Client: A bulky tryptophan stands out in the mostly helical, hydrophobic site on my target, the fluoride-specific ion channel FluC from Arsenicicoccus.

The target sequence is: MRLVDTLCLAVGAGLGSMVRYAVALRAPSREDLPRGAVATTAVNVTASLLIGMMLHWFVTGGLAQPLYALVGMGFAGSLGSWSPLAVGCAELVHRREWTLLATYLGGNVLGGVLAATLGWAVAGAA

My starting minibinder, of 64 residues, is: NPLFIYSVTESLKNELDDIDDDDDEAKEKMEFLIAGVTIALYFGKQFLEFFFDFHYYVFDYDDN

Co-folded model of the target and the binder:
């Protein structure tokens, strides 16, 4: 792994984490959902879309290796996190709110998979 | 972690570049392999993060 790729990965990861934190501070809250549930869902779906797009472009030779490190793995990889998802799901377990748990967990998992698939398809169409 | 996923993808891409240009079938199979492995590693990492934090906050958070 080249030095420039490592530096790009680190810079991207820092930026992704900063954006995730900023979204967590500014996202609307819903009283029926865990704290930060809207932000967590938004960043996880967005990160999955970016991963799909960047991966398609990288594999097909349309994306330079430092750019893949910066955007695909660094930024998108740090933007999405299932750790806050787990905390929110645990909160819903403690509240005994099983319908919201299924919706929140299922929405993030399925949303992430669908977004990654869509991202791959979009990159292929371009 | 992102460094591991990137390193695996880079290694497989280098193997793709070594494939004979006349073997289009091998190139397509390698491209699907790289995509599949990378996606599996990404979501696998996310699942492990979820599992440990969920277990901690459901079962261990209130323990002394």
């Amino acid at each position: 792994m080249r030095l420039v790729d490592t530096l790009c990965l680190a810079v991207g990861a820092g930026l992704g984490s900063m954006v995730r934190y900023a979204v967590a501070l500014r996202a609307p809250s819903r009283e029926d959902l865990p704290r930060g549930a809207v932000a967590t869902t938004a960043v996880n779906v967005t990160a999955s879309l970016l991963i799909g797009m960047m991966l398609h472009w990288f594999v097909t030779g349309g994306l330079a290796q430092p750019l893949y490190a910066l955007v695909g793995m660094g930024f998108a990889g740090s933007l999405g996190s299932w750790s806050p998802l787990a905390v929110g799901c645990a909160e819903l377990v403690h509240r005994r709110e099983w319908t919201l748990l299924a919706t929140y967990l299922g929405g993030n998992v399925l949303g992430g998979v669908l977004a990654a698939t869509l991202g791959w398809a979009v990159a292929g169409a371009a | 972690n992102p460094l591991f996923i990137y390193s695996v993808t880079e290694s497989l891409k280098n193997e793709l570049d070594d494939i004979d240009d006349d073997d289009d079938e091998a190139k397509e199979k390698m491209e699907f392999l790289i995509a599949g492995v990378t996606i599996a590693l990404y979501f696998g990492k996310q699942f492990l993060e979820f599992f440990f934090d969920f277990h901690y906050y459901v079962f261990d958070y209130d323990d002394n």

Consultant: The structures and binding effects we discuss may be plausible, but all are computed, not measured.

Client: The first trial changes the binder's F to H at position 50. What happens?

Consultant: Predicted affinity decreases, so the starting design stays. Neither version can be placed reliably on the target, which leaves no contacts to explain the difference.

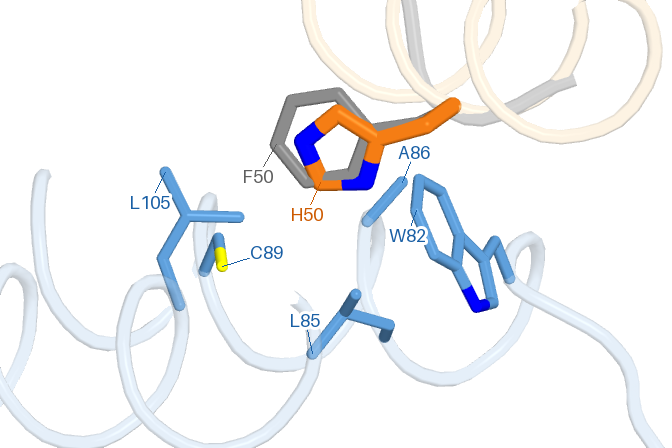
F to H at position 50 is shown near target W82, L85 and L105, with the old side chain gray, the new one orange and target residues blue. Dashes in these pictures mark polar contacts in a single prediction; the discussion ignores those that don't recur across predictions.

Client: What about L to F at position 3 with E to R at position 31?

Consultant: Predicted affinity increases, and both mutations are kept. The binder now has a well-defined placement. Its first helix sets F3 against target M1, T6 and L9, while R31, on its second helix, touches target V59 and hydrogen-bonds to that residue's backbone. The broader ring or the new hydrogen-bond donor could be responsible, or both.

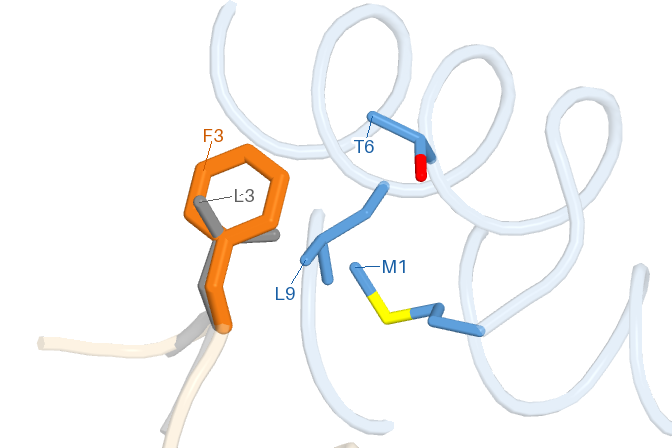
L to F at position 3 is shown with target M1, T6 and L9.

Client: Next come I to V at position 5 and K to T at position 13.

Consultant: Predicted affinity is lower than for the best design so far, so neither is kept. In the first helix, I5 rests on target M73, and K13 on target F58 and V59. After the mutations, the binder's placement becomes uncertain, perhaps because the shorter side chains cannot reach those hydrophobic partners.

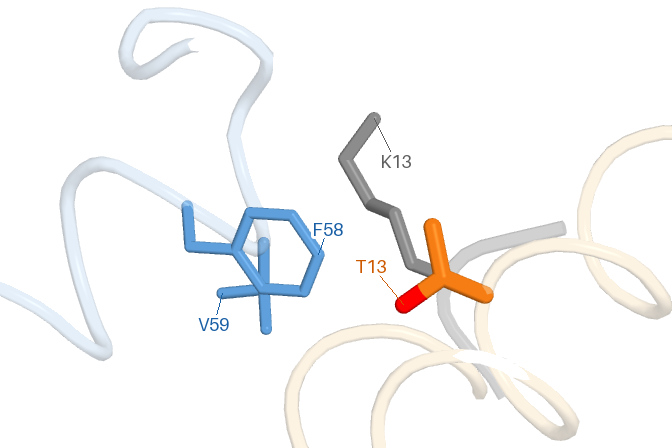
K to T at position 13 appears beside target F58 and V59.

Client: And F to D at position 3 with F to I at position 32?

Consultant: Predicted affinity is about the same, and the pair is not adopted. Binder D3 keeps target L9 but loses M1 and T6, while position 32 gives up a faint touch on target W120. A new hydrogen bond from the backbone of binder V58 to target H94 may offset these losses.

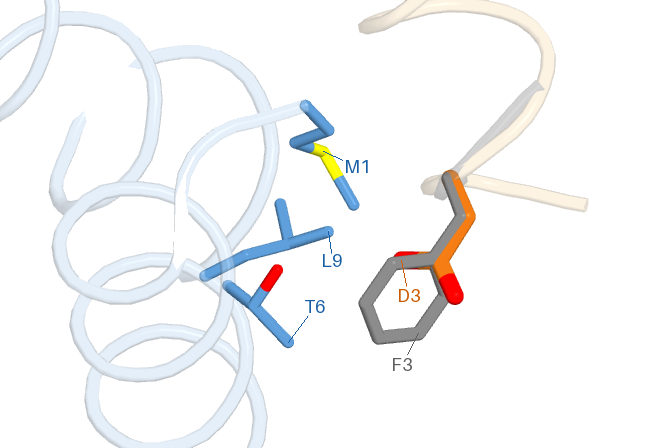
Target M1, T6 and L9 are drawn around F to D at position 3.

Client: How do P to N at position 2 and K to S at position 45 fare?

Consultant: The predicted effect is positive, and both carry forward. Binder P2 only grazes target L9 and M73, whereas N2 hydrogen-bonds to target S78 and the M73 backbone and touches G77. Position 45 loses a marginal contact with target G77, and binder Q46 gains a hydrogen bond to the target's W82 backbone. An amide plausibly suits the polar groups near position 2, though neither mutation is tested alone.

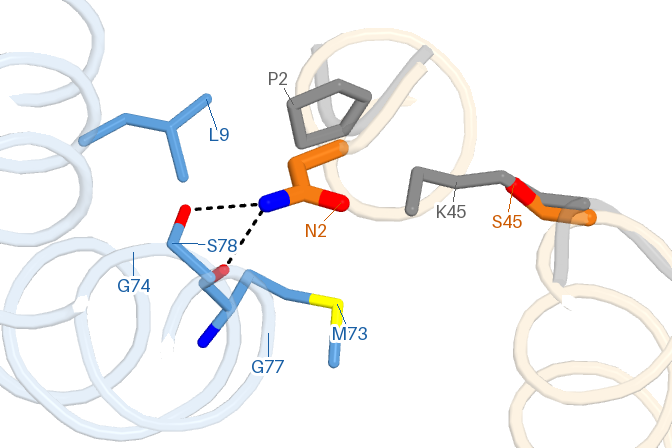
P to N at position 2 and K to S at position 45 appear with target M73, G77 and S78.

Client: Does D to P at position 62 matter?

Consultant: Predicted affinity is essentially unchanged, so D62 stays. At this stage, neither residue at this binder loop position makes lasting contact with the target.

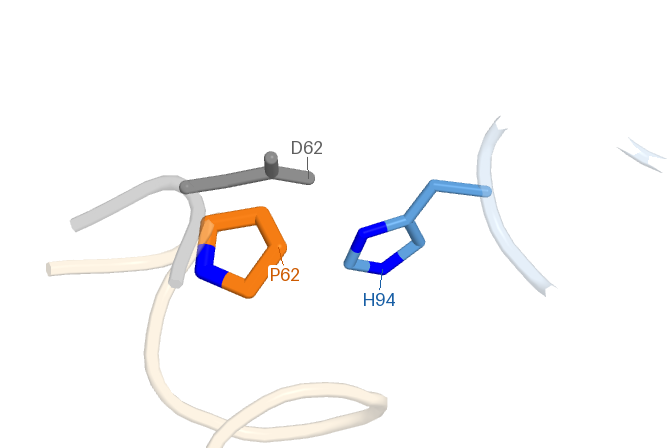
D to P at position 62 is shown with target H94.

Client: What follows from N to I at position 2 and Q to W at position 46?

Consultant: Predicted affinity decreases, and both are dropped. Binder I2 touches target L9 but lacks the asparagine's hydrogen bonds. Binder W46 lies against target A47, G80 and W82, without the glutamine's bonds to the G80 and W82 backbones. Binder L16 also loses target V59. Lost polar pairing may outweigh the new contacts that binder Y42 makes with target A76 and G77.

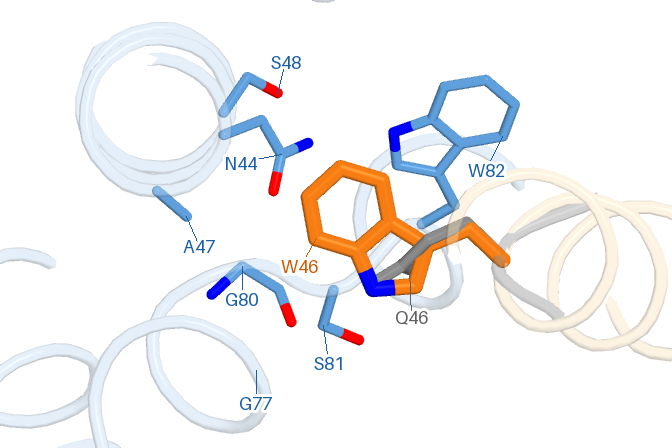
Q to W at position 46 appears among target A47, G80 and W82.

Client: Consider Y to F at position 42 with F to R at position 50.

Consultant: Predicted affinity is far lower, and neither is kept. On the second helix, Y42 contacts target I51, and F50 nestles among target W82, L85, A86, C89 and L105. The variant has no dependable placement. Putting a charge into that hydrophobic patch is a likely cause, although losing the tyrosine hydroxyl may contribute.

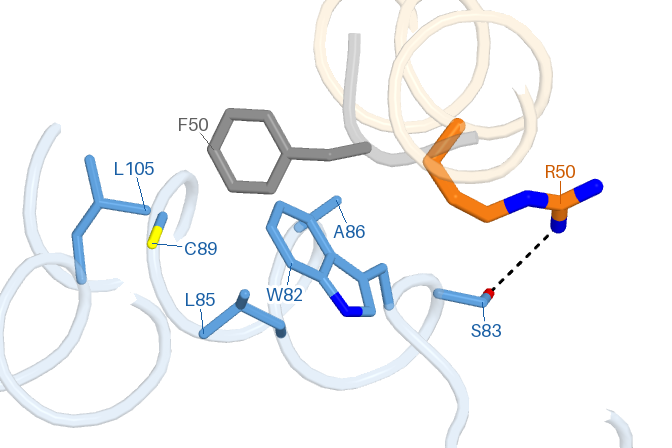
F to R at position 50 is drawn with target W82, L85, A86, C89 and L105.

Client: What of R to F at position 31 and Y to T at position 61?

Consultant: The predicted effect is negative, so both are set aside. Binder F31 spreads over target H56, V59, T60 and W120, and binder T61 reaches target H94. However, the ring cannot replace arginine's hydrogen bond, and binder L16 and A35 lose target V59 and L55, respectively. Contacts gained locally can come with losses elsewhere.

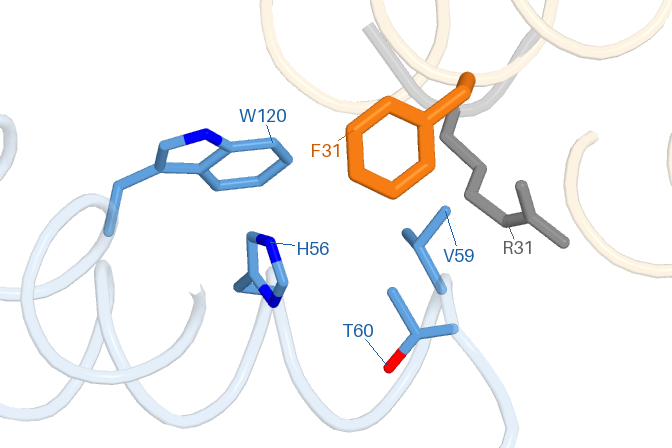
R to F at position 31 is shown with target H56, V59, T60 and W120.

Client: And Y to W at position 42, paired with F to I at position 54?

Consultant: Predicted affinity is lower, and the pair is discarded. Binder W42 keeps target I51, adds G77 and G80, and hydrogen-bonds to the G77 backbone, while binder Y6 gains a bond to the target's Q65 backbone. Yet binder N2 loses its contact with target G77, and binder Q46 its bond to target G80, suggesting that the larger ring displaces its neighbours. Binder I54 also trades target V93 for A86.

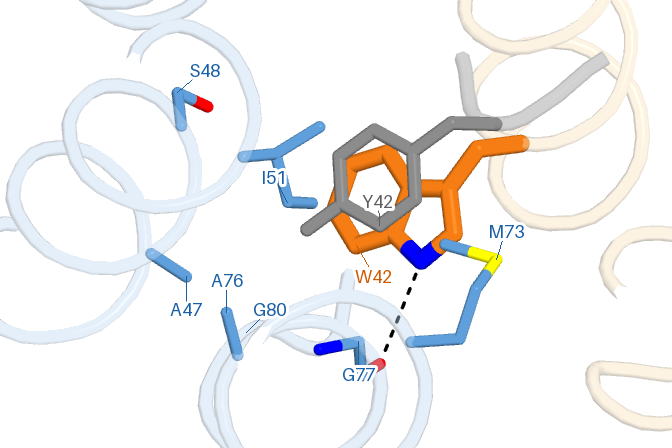
Y to W at position 42 appears beside target I51, G77 and G80.

Client: Suppose we go back, with F to L at position 3 and R to E at position 31?

Consultant: Predicted affinity decreases, so F3 and R31 remain. Binder L3 holds target L9 but not M1. Binder E31 still touches target V59, but a carboxylate cannot donate a hydrogen bond to its backbone. Binder N2 also loses its bond to target S78, and binder L16 slips off target V59.

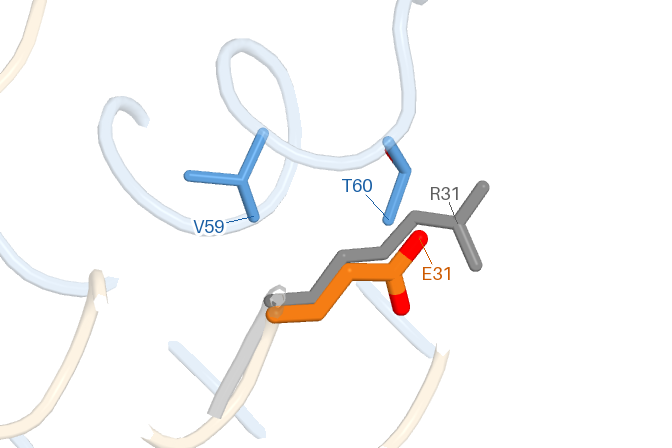
R to E at position 31 is drawn with target V59 and T60.

Client: How about R to Y at position 31 with V to Q at position 58?

Consultant: This pair has a negative predicted effect and is not kept. Binder Y31 touches target V59 and T60 without the backbone hydrogen bond, and position 58 shifts from target A90 to H94. Binder Y6 gains a bond to target Q65, but binder Q46 and Y57 lose theirs to target G80 and H94, and binder A35 leaves target L55. Either mutation could be responsible.

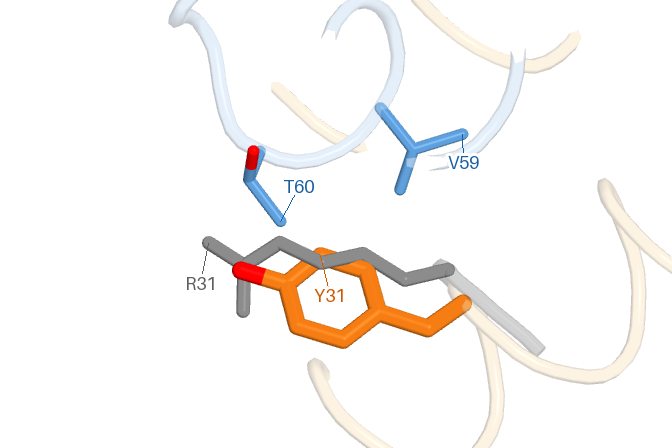
Target V59 and T60 accompany R to Y at position 31.

Client: What does F to I at position 50 do alone?

Consultant: Predicted affinity decreases sharply, so F50 stays. The ring spans target W82, L85, A86, C89 and L105, whereas with isoleucine the binder has no trustworthy placement. Hydrophobicity alone seems insufficient here, and the patch probably favors phenylalanine's size and flat shape.

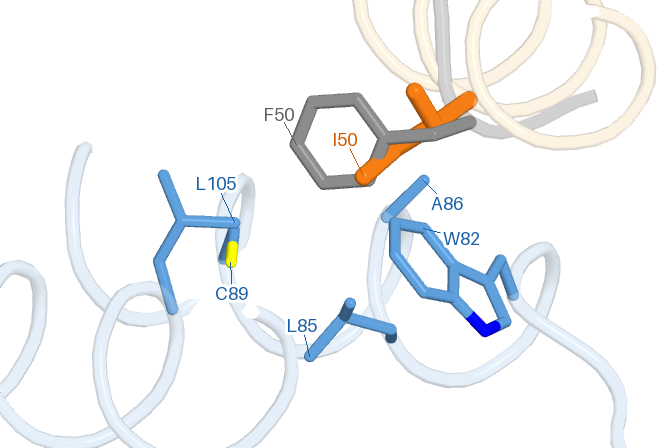
F to I at position 50 is shown among target W82, L85, A86, C89 and L105.

Client: And Y to F at position 6?

Consultant: Predicted affinity is higher, making this the best design so far. The ring, on the first helix, keeps target M1, D5, Y68, A69 and M73 and adds Q65, while binder N2 settles against target M73. The hydroxyl's hydrogen bond to target D5 disappears. That bond may not repay the cost of burying a polar group.

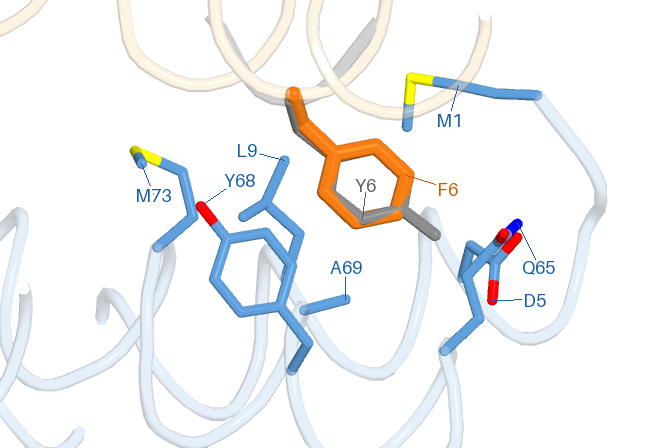
Y to F at position 6 appears with target M1, D5, Q65, Y68, A69 and M73.

Client: Next are A to G at position 40 and D to H at position 63.

Consultant: Predicted affinity increases, and both are retained. Neither position, in the second helix and the terminal loop respectively, contacts the target consistently before or after. Binder E10 stops resting against target Q65. The contacts do not explain this gain.

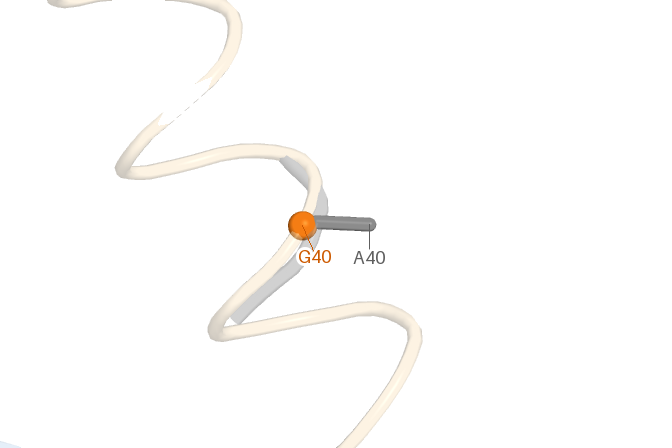
A to G at position 40 is shown, with no target residue close enough to draw.

Client: What about L to K at position 48 and F to L at position 51?

Consultant: The predicted effect is positive, and both join the best design so far. These second-helix positions make no lasting target contact in either form. Binder F47 gains contact with target W82, while binder N2 loses its packing against target G77 and its bond to S78, and binder Q46 loses its bond to target G80. The benefit may be indirect, but its source is unclear.

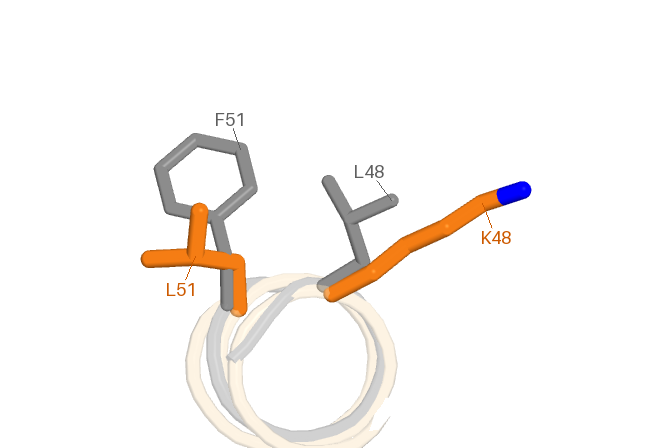
L to K at position 48 and F to L at position 51 are shown, with no target residue near enough to include.

Client: What happens when F to I at position 50 comes with V to Y at position 58?

Consultant: Predicted affinity is much lower, and both are rejected. Binder I50 reaches target W82 and A86 but loses L85, C89 and L105, and position 58 exchanges target A90 for H94. Binder N2 and F3 lose contacts too, although T9 gains target Y68. Given the earlier result for isoleucine alone, a poorly filled patch is the likeliest cause.

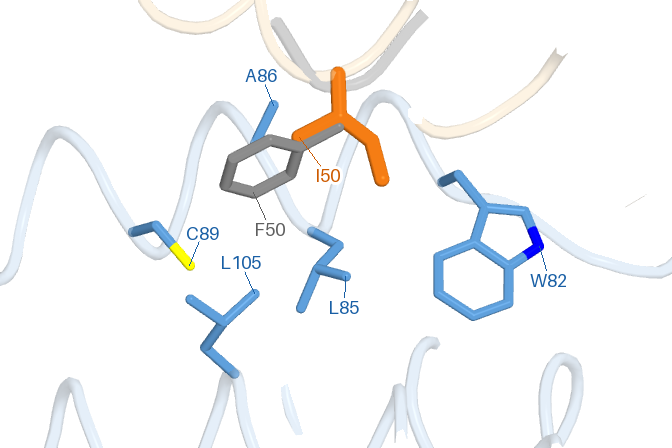
Target W82, L85, A86, C89 and L105 surround F to I at position 50.

Client: And R to K at position 31 with E to S at position 49?

Consultant: Predicted affinity holds about level, so neither is adopted. By now binder R31 simply lies against target V59, and the similarly long, positive lysine does the same. Binder E49 only brushes target S81, W82 and S83, so losing that touch with serine plausibly costs little.

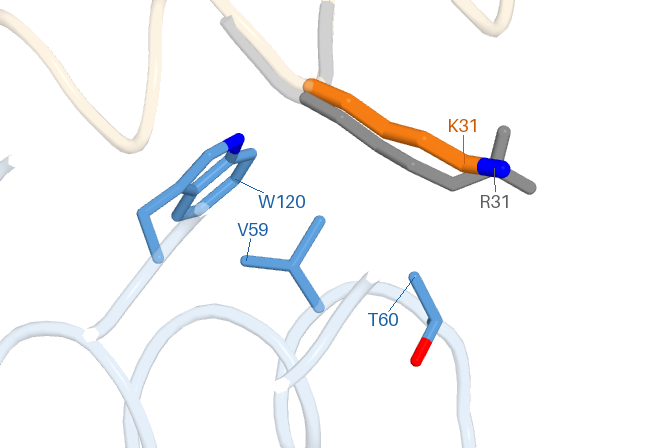
R to K at position 31 appears near target V59, T60 and W120.

Client: How does N to E at position 2 fare alongside E to S at position 49?

Consultant: The predicted effect is roughly neutral, and the best design so far stands. Binder E2 touches target M73 and G77, replacing hydrogen bonds to their backbones with bonds to target S78. Binder S49 again has no regular partner. Elsewhere in the binder, T9 and Q46 gain contacts while F3 and Y42 lose some, which looks like an even exchange.

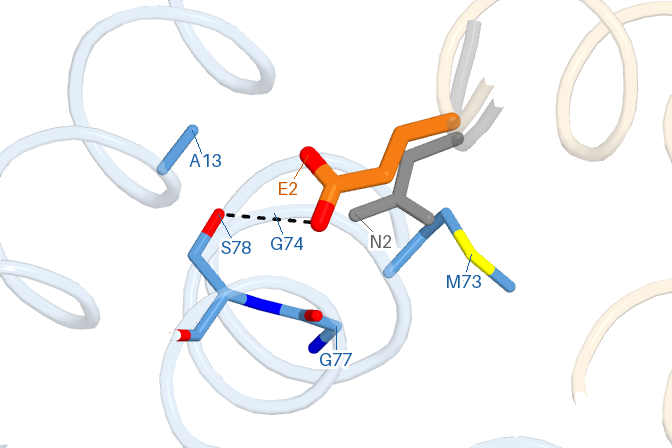
N to E at position 2 is drawn with target M73, G77 and S78.

Client: Which design is best overall?

Consultant: It is this one: NNFFIFSVTESLKNELDDIDDDDDEAKEKMRFLIAGVTIGLYFGSQFKEFLFDFHYYVFDYDHN

Its predicted affinity is far higher than the starting design's, and its interface is modelled with confidence. The retained mutations give it N2, F3, F6, R31, G40, S45, K48, L51 and H63.

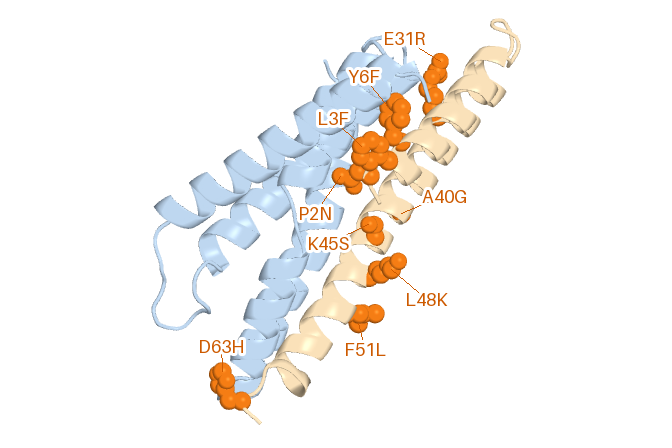
The whole final complex shows the target in pale blue and the binder in pale orange, with side chains that differ from the start as orange spheres.

Client: So what does this target want from a binder?

Consultant: The predictions favor two helices that cover its hydrophobic patches and offer hydrogen bonds to its backbone. The clearest preferences are phenylalanine at binder position 50, against target W82, L85, A86, C89 and L105, and phenylalanine over tyrosine at position 6, beside target Y68 and M73. Binder F43 and F47 also flank target W82, Y42 meets target I51, and F54 and V58 cover target A90 and V93.

Paired trials give softer support for polar side chains at binder positions 2 and 46, with asparagine or glutamate near target G77 and glutamine at the W82 backbone. They also favor arginine or lysine at position 31, beside target V59, and keeping the reach of binder I5 and K13. Binder F3 covers the target's amino-terminal stretch, though aspartate is tolerated there in one pairing.

The predictions argue against histidine, arginine or isoleucine at position 50 and, more tentatively, against aromatic rings at position 31 or tryptophan at positions 42 and 46, where added contact comes with the loss of existing hydrogen bonds.